# Substitutions in an antibody Fv directed at far upstream element-binding protein 1

The binder covered a surface of far upstream element-binding protein 1 that ran from a glycine-rich loop and its flanking helices across the edge of a β-sheet. This surface mixed charged side chains with small hydrophobic patches.

Target sequence: SMNAVQEIMIPASKAGLVIGKGGETIKQLQERAGVKMVMIQDGPQNTGADKPLRITGDPYKVQQAKEMVLELIRDQG

Starting Fv: VH: EVQLVESGGGLVQPGGSLRLSCAASGFTLSDYYMTWVRQAPGKGLEWVSVIGVGGSTNYADSVKGRFTISRHNSKNTLFLQMNSLRAEDTAVYYCAREDVTDNEEVWGQGTTVTVSS VL: DIQMTQSPSSLSASVGDRVTITCRASQSGILDVNWYQQKPGKAPKLLIFAHDVLQTGAPSRFSGSGSGTDFTLTISSLQPEDFATYYCQQDDSDGRQTFGQGTKLEIK

Backbone model:
């Protein structure tokens, strides 16, 4: 009953980076942080809009997971 | 078109073995988490096993030590090796591709395993 | 070792009724609760994921809710095609899954 649910908006151009090949990256992030993560899409068509990443778990772990994701997408190559 | 087709089910005696196959088409199987789920006649769904992209595996307690999930990447095929079969393993076995995005899950049609004397 | 206890196990209802099915998890924490519809002889079909997100293409009369260990699937106005068996399912960060035992929804 102590779960936090937070959504962070992921740029469409970075969604593939967060998900990874076959979902491997997002699954590993879940395991490392001890949270559940789901990338939510906009119905049947991609609009190029930011995509919500929903993170569920212990509030402290959710905050850590947010930081891991934000750090991952901050790469300005 | 993305498809999964299970095969290898049949009648087997208790203590016997069977290997189920799940042939994937339209996508590269090793790029996804792949799952086996079973359903005993007239009963609910029961998760059996999962294999991840990096090859990590996990199993339901009811099958751990008896069942082995694996894949053959060049054949684009998932397997479930079932040993020491028991009557309670009787079920339709489905393979499924997990998706962590828009949740367009892909399921096969199922293959039937019957464990009976 | 997370258990999902679904209730009721069966339920009779009429077209137009509001129907509620519940699931209780044995542990709090990291649950991602999904809801599936299954018709006889068919593979299950995902309706709701992440507790309350409607799957693309699923009818808007389906909704999910819940917090902590208690989760609910609601059908706001039952239609003839909704008579089926419904399962809740949790999915943890290790890829382990647990299904509830199912709720058979029958025509009254």
């Amino acid at each position: 009953s102590m779960n936090a649910v937070q959504e962070i908006m992921i740029p469409a151009s970075k969604a593939g980076l967060v998900i990874g090949k076959g979902g491997e990256t997002i699954k590993q992030l879940q395991e490392r942080a001890g949270v559940k993560m789901v990338m939510i899409q906009d119905g049947p068509q991609n609009t190029g809009a930011d995509k919500p990443l929903r993170i569920t778990g212990d509030p402290y772990k959710v905050q850590q997971a947010k930081e891991m994701v934000l750090e991952l997408i901050r790469d300005q190559g | 078109e993305v498809q999964l087709v299970e095969s290898g089910g049949g009648l087997v005696q208790p203590g016997g073995s069977l290997r189920l196959s799940c042939a994937a088409s339209g996508f590269t199987l090793s790029d996804y988490y792949m799952t086996w789920v079973r359903q005993a006649p007239g009963k609910g769904l029961e998760w059996v096993s999962v294999i991840g992209v990096g090859g990590s595996t996990n199993y339901a307690d009811s099958v751990k030590g008896r069942f082995t999930i694996s894949r053959h990447n060049s054949k684009n095929t998932l397997f479930l090796q079932m040993n020491s079969l028991r009557a309670e393993d009787t079920a339709v076995y489905y393979c499924a591709r997990e998706d962590v995005t828009d949740n367009e899950e892909v399921w096969g049609q199922g293959t039937t395993v019957t464990v009976s004397s | 070792d997370i258990q999902m206890t679904q209730s009721p196990s069966s339920l009779s209802a009429s077209v137009g009724d509001r129907v509620t099915i519940t699931c209780r998890a044995s542990q709090s924490g990291i649950l991602d609760v999904n809801w599936y519809q299954q018709k006889p002889g068919k593979a299950p079909k995902l309706l709701i994921f992440a507790h309350d997100v409607l799957q693309t293409g699923a009818p808007s009369r389906f909704s999910g809710s819940g917090s902590g260990t208690d989760f609910t699937l609601t059908i706001s106005s039952l239609q003839p095609e909704d008579f089926a068996t419904y399962y809740c399912q949790q999915d943890d960060s290790d890829g382990r899954q647990t299904f509830g035992q199912g709720t058979k929804l029958e025509i009254k």

All structures and binding changes described here came from computation, and none was observed experimentally. Binder residues carry the prefix H: (heavy chain) or L: (light chain), and target residues have none. Numbering is sequential along each chain and follows no antibody scheme. Each design was made from, and compared with, the baseline, meaning the best design up to that point.

## L:Gly95→Ser

L:Gly95→Ser was predicted to leave binding essentially unchanged. The glycine in CDR-L3 had no stable target contact, and serine only grazed Lys27 and Glu31. Elsewhere, L:Ser93 gained packing against Val35 while L:Thr56 lost it against Gly43. The starting design remained the baseline.

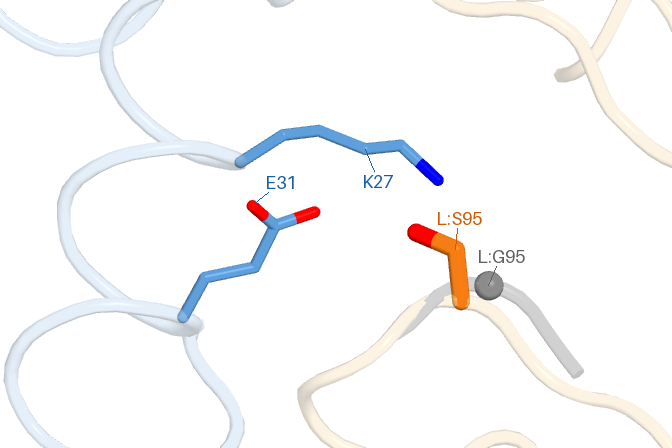
L:Gly95→Ser near Lys27 and Glu31, with the old side chain in gray, the new one in orange and target residues in blue. Dashes in these pictures mark polar contacts in a single prediction; some don't hold up in repeat predictions, and the text doesn't count them.

## H:Gly54→Ala + L:Ala50→Pro + L:Asp91→Gly

H:Gly54→Ala + L:Ala50→Pro + L:Asp91→Gly was predicted to destabilize the complex severely. In the baseline, H:Gly54 lay at the fringe of Glu24, L:Ala50 packed against Val38 and hydrogen-bonded through its backbone to Arg54, and L:Asp91 formed a salt bridge with Lys36. The variant could not be placed reliably on the target. Removing the carboxylate or constraining CDR-L2 with proline could each have contributed, and the design was discarded.

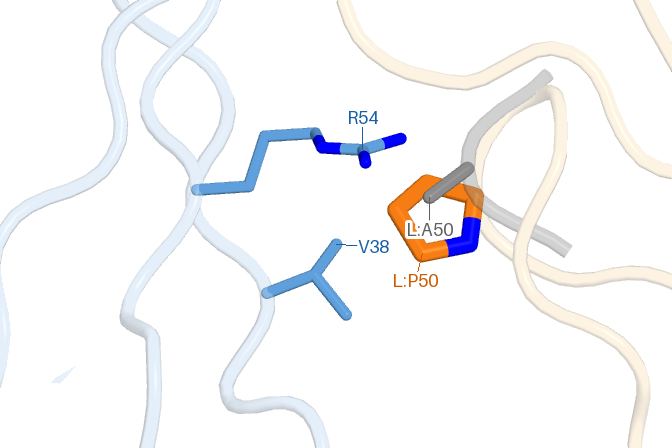
L:Ala50→Pro with Val38 and Arg54, superimposed on the baseline pose.

## H:Asp31→Tyr

H:Asp31→Tyr gave a poorer predicted binder and was not kept. The CDR-H1 aspartate had packed against Lys21, paired with its charge and shared a backbone hydrogen bond with Gly22. The variant's binding mode was uncertain, but a bulky, neutral tyrosine cannot form that salt bridge, which probably explained the loss.

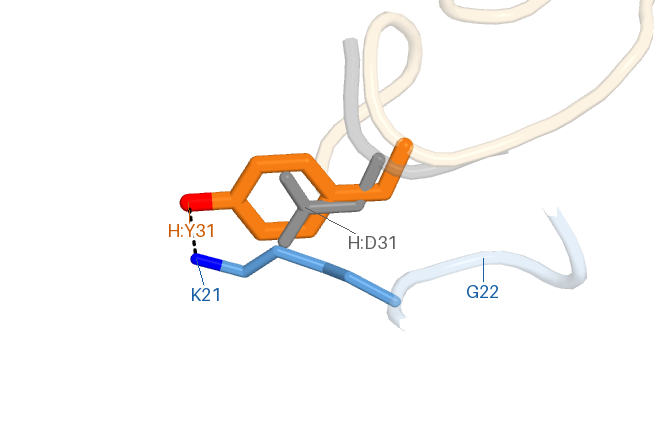
H:Asp31→Tyr beside Lys21 and Gly22.

## H:Tyr32→Gln + H:Gly54→Arg

Binding was predicted to weaken sharply with H:Tyr32→Gln + H:Gly54→Arg. The original residues had only brushed Gly22 and Glu24, respectively, so lost contacts did not explain the result. No dependable pose emerged, and the substitutions, which may have disturbed the heavy-chain loops, were dropped.

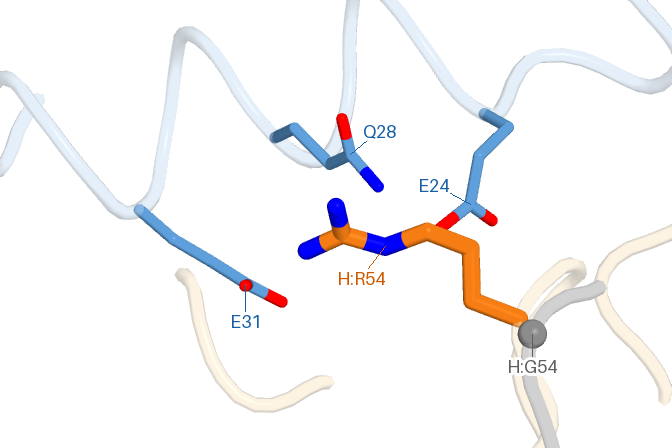
H:Gly54→Arg with Glu24, Gln28 and Glu31, superimposed on the baseline pose.

## H:Tyr32→Asn + H:Gly52→Pro + L:Asp52→Arg

H:Tyr32→Asn + H:Gly52→Pro + L:Asp52→Arg was predicted to be very harmful. The heavy-chain positions had made only marginal contact with Gly22 and Glu24, whereas L:Asp52 had formed a salt bridge with Arg54. Charge reversal there would be expected to turn attraction into repulsion, although the pose was unresolved and the other substitutions may have shared responsibility. The baseline stood.

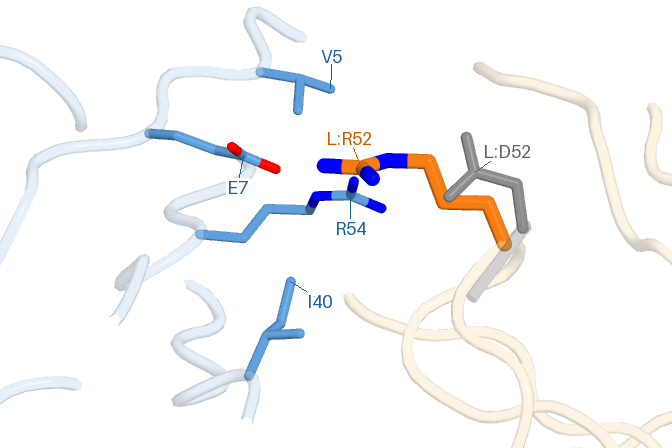
L:Asp52→Arg with Val5, Glu7, Ile40 and Arg54, superimposed on the baseline pose.

## H:Val53→Thr + L:Asp32→Leu + L:Asp92→Arg

The design carrying H:Val53→Thr + L:Asp32→Leu + L:Asp92→Arg was a much poorer predicted binder. H:Val53 had packed against Gly22 and Glu24, while L:Asp32 rested on Lys36 and L:Asp92 skimmed it. Removing negative charges and adding a positive one near this lysine was a plausible cause, but no reliable structure supported that reading. None of the substitutions was retained.

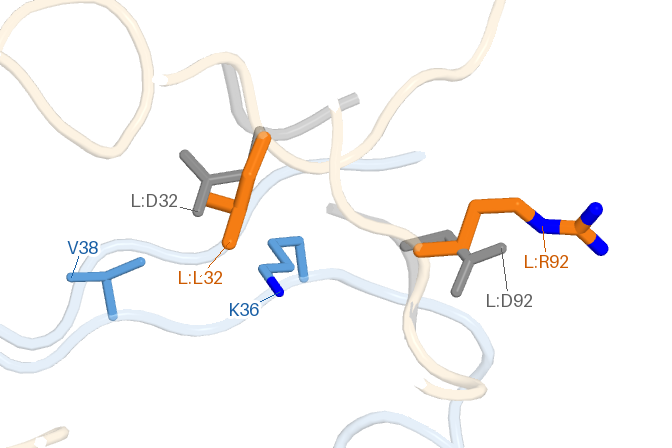
L:Asp32→Leu + L:Asp92→Arg with Lys36 and Val38, superimposed on the baseline pose.

## H:Asp102→Asn + L:Phe49→Tyr + L:Ser93→Trp

H:Asp102→Asn + L:Phe49→Tyr + L:Ser93→Trp was predicted to stabilize the complex greatly, and became the baseline. At framework position L:49, tyrosine preserved the packing against Val38 and added a hydrogen bond to the Gln41 backbone, which phenylalanine, lacking a hydroxyl, could not make. In CDR-L3, serine had only skirted Gln30, Glu31 and Val35. The larger tryptophan lay against Glu31 and Gly34, and its backbone hydrogen-bonded to Gln30. H:Asn102, like the aspartate before it, hardly reached Gln41. The contacts pointed to the aromatic residues, but no substitution was tested alone.

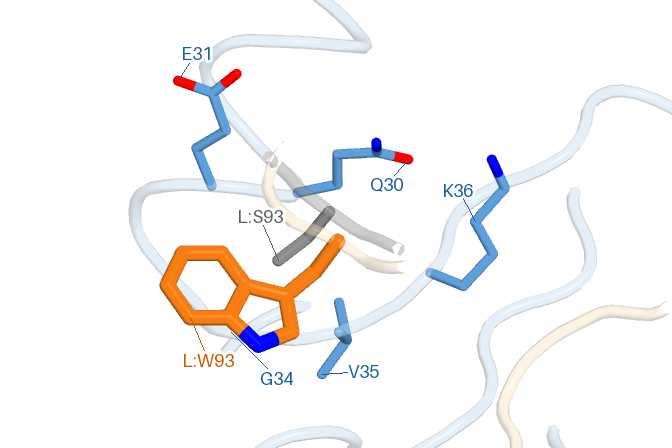
L:Ser93→Trp with Gln30, Glu31, Gly34, Val35 and Lys36.

## L:Ala50→Lys

On its own, L:Ala50→Lys was predicted to weaken binding drastically, and it was rejected. Alanine had fitted against Val38 with its backbone bonded to Arg54, and the lysine variant had no well-defined pose. A long, cationic side chain probably lacked room and sat too near the arginine. Together with the earlier proline-containing design, this suggested a site suited to a small residue with an ordinary backbone.

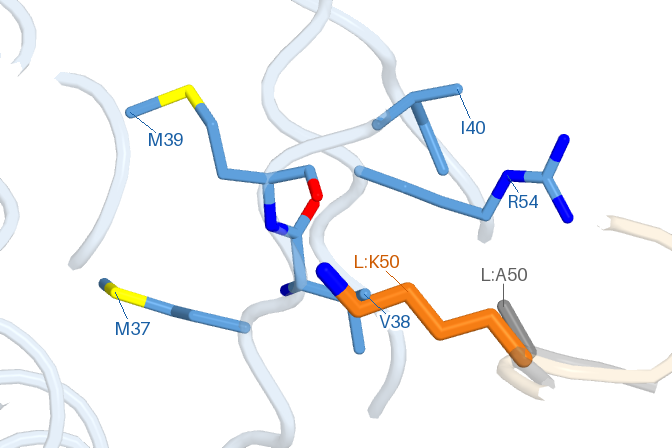
L:Ala50→Lys with Met37, Val38, Met39, Ile40 and Arg54, superimposed on the baseline pose.

## H:Gly52→Arg + L:Tyr49→His + L:Asp91→Glu

H:Gly52→Arg + L:Tyr49→His + L:Asp91→Glu was predicted to be highly destabilizing and was set aside. H:Gly52 had no persistent target contact, L:Tyr49 had engaged Val38 and Gln41, and L:Asp91 had paired with Lys36. Histidine is shorter than tyrosine, glutamate moves the charge outward, and arginine might crowd CDR-H2. Without a trustworthy pose, these possibilities could not be separated.

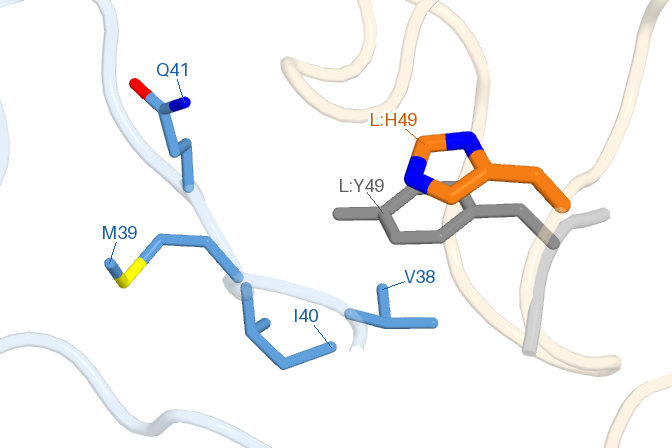
L:Tyr49→His with Val38, Met39, Ile40 and Gln41.

## L:Thr56→Tyr + L:Gly95→Ser

L:Thr56→Tyr + L:Gly95→Ser was predicted to strengthen binding, and both substitutions entered the baseline. Neither original residue had held a lasting contact in the preceding baseline. The tyrosine packed against Gly43 and Pro44, where exposed backbone and a proline ring offer a good surface for an aromatic side chain. Serine just reached Lys27 and had been neutral earlier, so tyrosine was the likelier contributor.

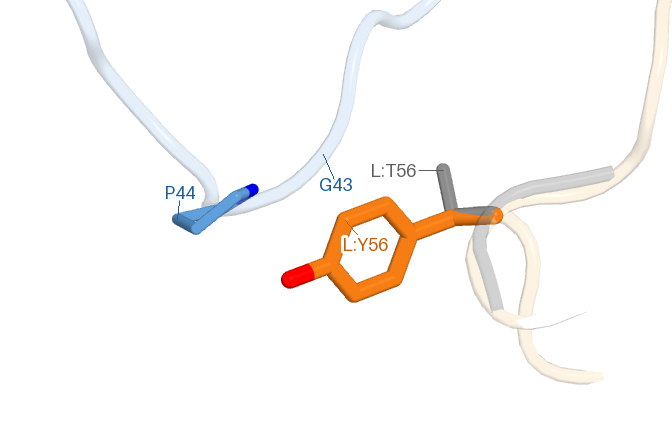
L:Thr56→Tyr beside Gly43 and Pro44.

## H:Tyr33→Phe + L:Tyr49→Asp + L:Ser95→Thr

A far poorer predicted binder resulted from H:Tyr33→Phe + L:Tyr49→Asp + L:Ser95→Thr. H:Phe33 kept the packing against Lys27, while L:Thr95 lost serine's faint contact with that residue. L:Asp49 gave up Val38 and Gln41 for a salt bridge with Lys36, and L:Asp32 lost its own packing and salt bridge there.

H:Thr101 also lost a backbone hydrogen bond to Gln41, although H:Val100 gained contacts with Ile26, Lys27 and Met39. The aspartate thus seemed to displace an existing ion pair at the cost of aromatic packing. The baseline was unchanged.

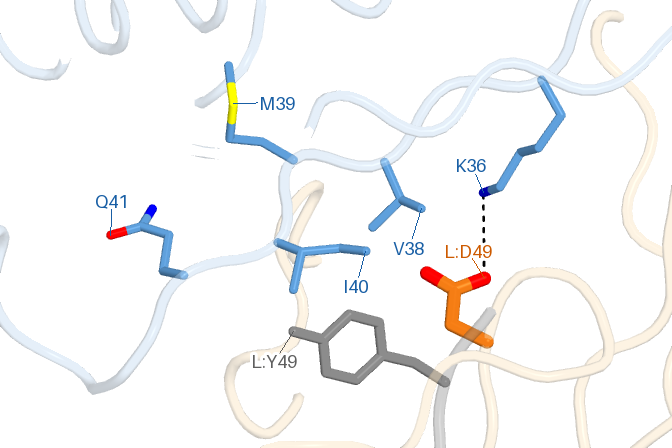
L:Tyr49→Asp with Lys36, Val38, Met39, Ile40 and Gln41.

## L:Gly29→Pro

L:Gly29→Pro was predicted to be harmless, with no clear gain. The CDR-L1 glycine had lightly touched Ser1 and Asn3, and proline packed against Asn3. This contact at the target's N-terminus apparently added little, and glycine was retained.

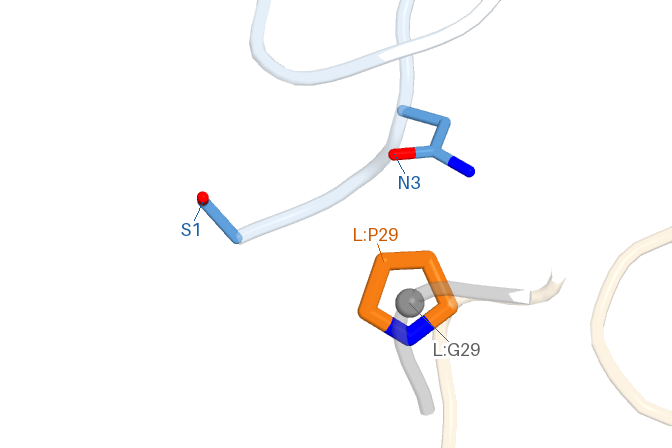
L:Gly29→Pro near Ser1 and Asn3.

## L:Tyr56→Thr

The reversion L:Tyr56→Thr was predicted to weaken binding. Packing against Gly43 and Pro44 shrank to a glancing contact with Gly43. Because L:Ser95 stayed in place, this design isolated the benefit of the tyrosine, which was kept.

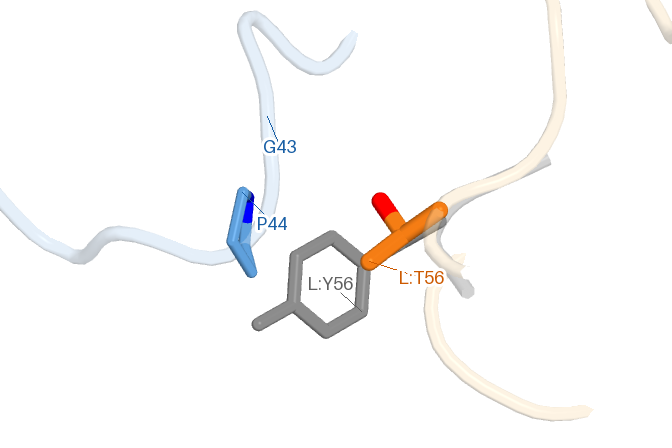
L:Tyr56→Thr beside Gly43 and Pro44.

## H:Asn103→Thr + L:Asp52→Gly

H:Asn103→Thr + L:Asp52→Gly was predicted to destabilize the complex. H:Asn103 in CDR-H3 had packed against Gln41, and L:Asp52 had paired with Arg54, but neither replacement maintained a target contact. A new hydrogen bond from H:Asn102 to the Met39 backbone apparently did not compensate, and the design was not adopted.

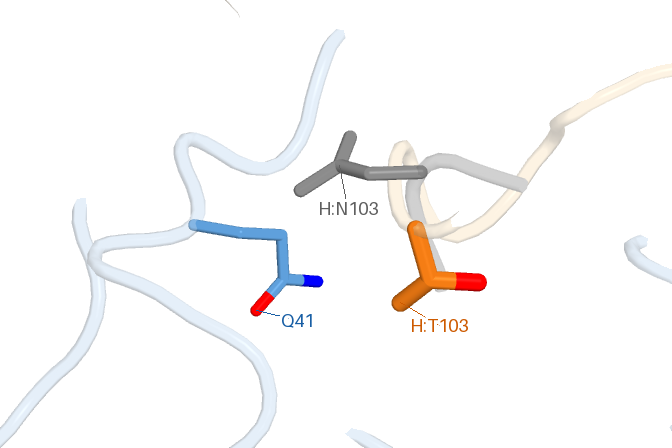
H:Asn103→Thr near Gln41.

## L:His51→Phe

L:His51→Phe was predicted to be helpful and was carried forward. The CDR-L2 histidine had only grazed Arg54, whereas phenylalanine packed against Thr56 of the target's sheet. The nonpolar ring probably suited the threonine's methyl group, outweighing the loss of the backbone hydrogen bond from H:Thr101 to Gln41.

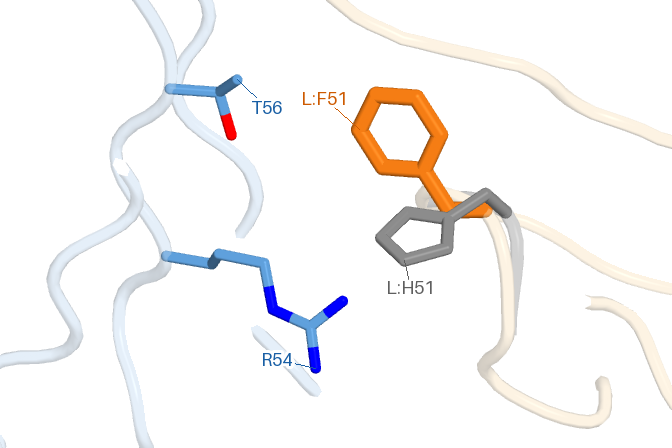
L:His51→Phe with Arg54 and Thr56.

## The resulting design

The best design overall combined H:Asp102→Asn + L:Phe49→Tyr + L:His51→Phe + L:Thr56→Tyr + L:Ser93→Trp + L:Gly95→Ser. It was a far better predicted binder than the starting Fv, and its interface was modelled with confidence. In this structure, L:Trp93 also covered Val35, and L:Ser95 hydrogen-bonded to Lys27.

Final Fv: VH: EVQLVESGGGLVQPGGSLRLSCAASGFTLSDYYMTWVRQAPGKGLEWVSVIGVGGSTNYADSVKGRFTISRHNSKNTLFLQMNSLRAEDTAVYYCAREDVTNNEEVWGQGTTVTVSS VL: DIQMTQSPSSLSASVGDRVTITCRASQSGILDVNWYQQKPGKAPKLLIYAFDVLQYGAPSRFSGSGSGTDFTLTISSLQPEDFATYYCQQDDWDSRQTFGQGTKLEIK

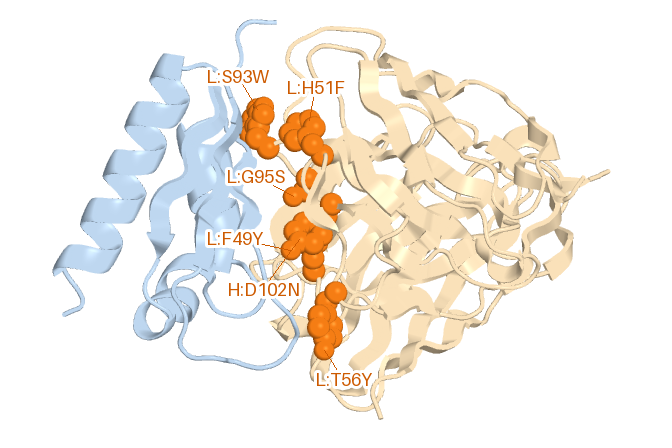
The whole final complex, with the target in pale blue, the binder in pale orange and the side chains that differ from the start as orange spheres.

## What the target favored in a binder

The predictions favored acidic partners for the target's basic residues: H:Asp31 for Lys21, H:Glu98 (never varied) for Lys27, L:Asp32 and L:Asp91 for Lys36, and L:Asp52 for Arg54. Around these, they favored aromatic packing by L:Phe51 on Thr56 and L:Tyr56 on Gly43 and Pro44, each supported by a single substitution. L:Tyr49 on Val38 and L:Trp93 on Glu31, Gly34 and Val35 fitted the same pattern, although they were introduced together.

The predictions argued against a long, charged residue in place of the small L:Ala50, and against losing the acid at H:31. Designs that altered the other salt-bridging aspartates or replaced L:Tyr49, H:Tyr32, H:Gly52 or H:Gly54 also fared worse, though always with other substitutions present. Small peripheral changes at L:29 and L:95 made little predicted difference on their own.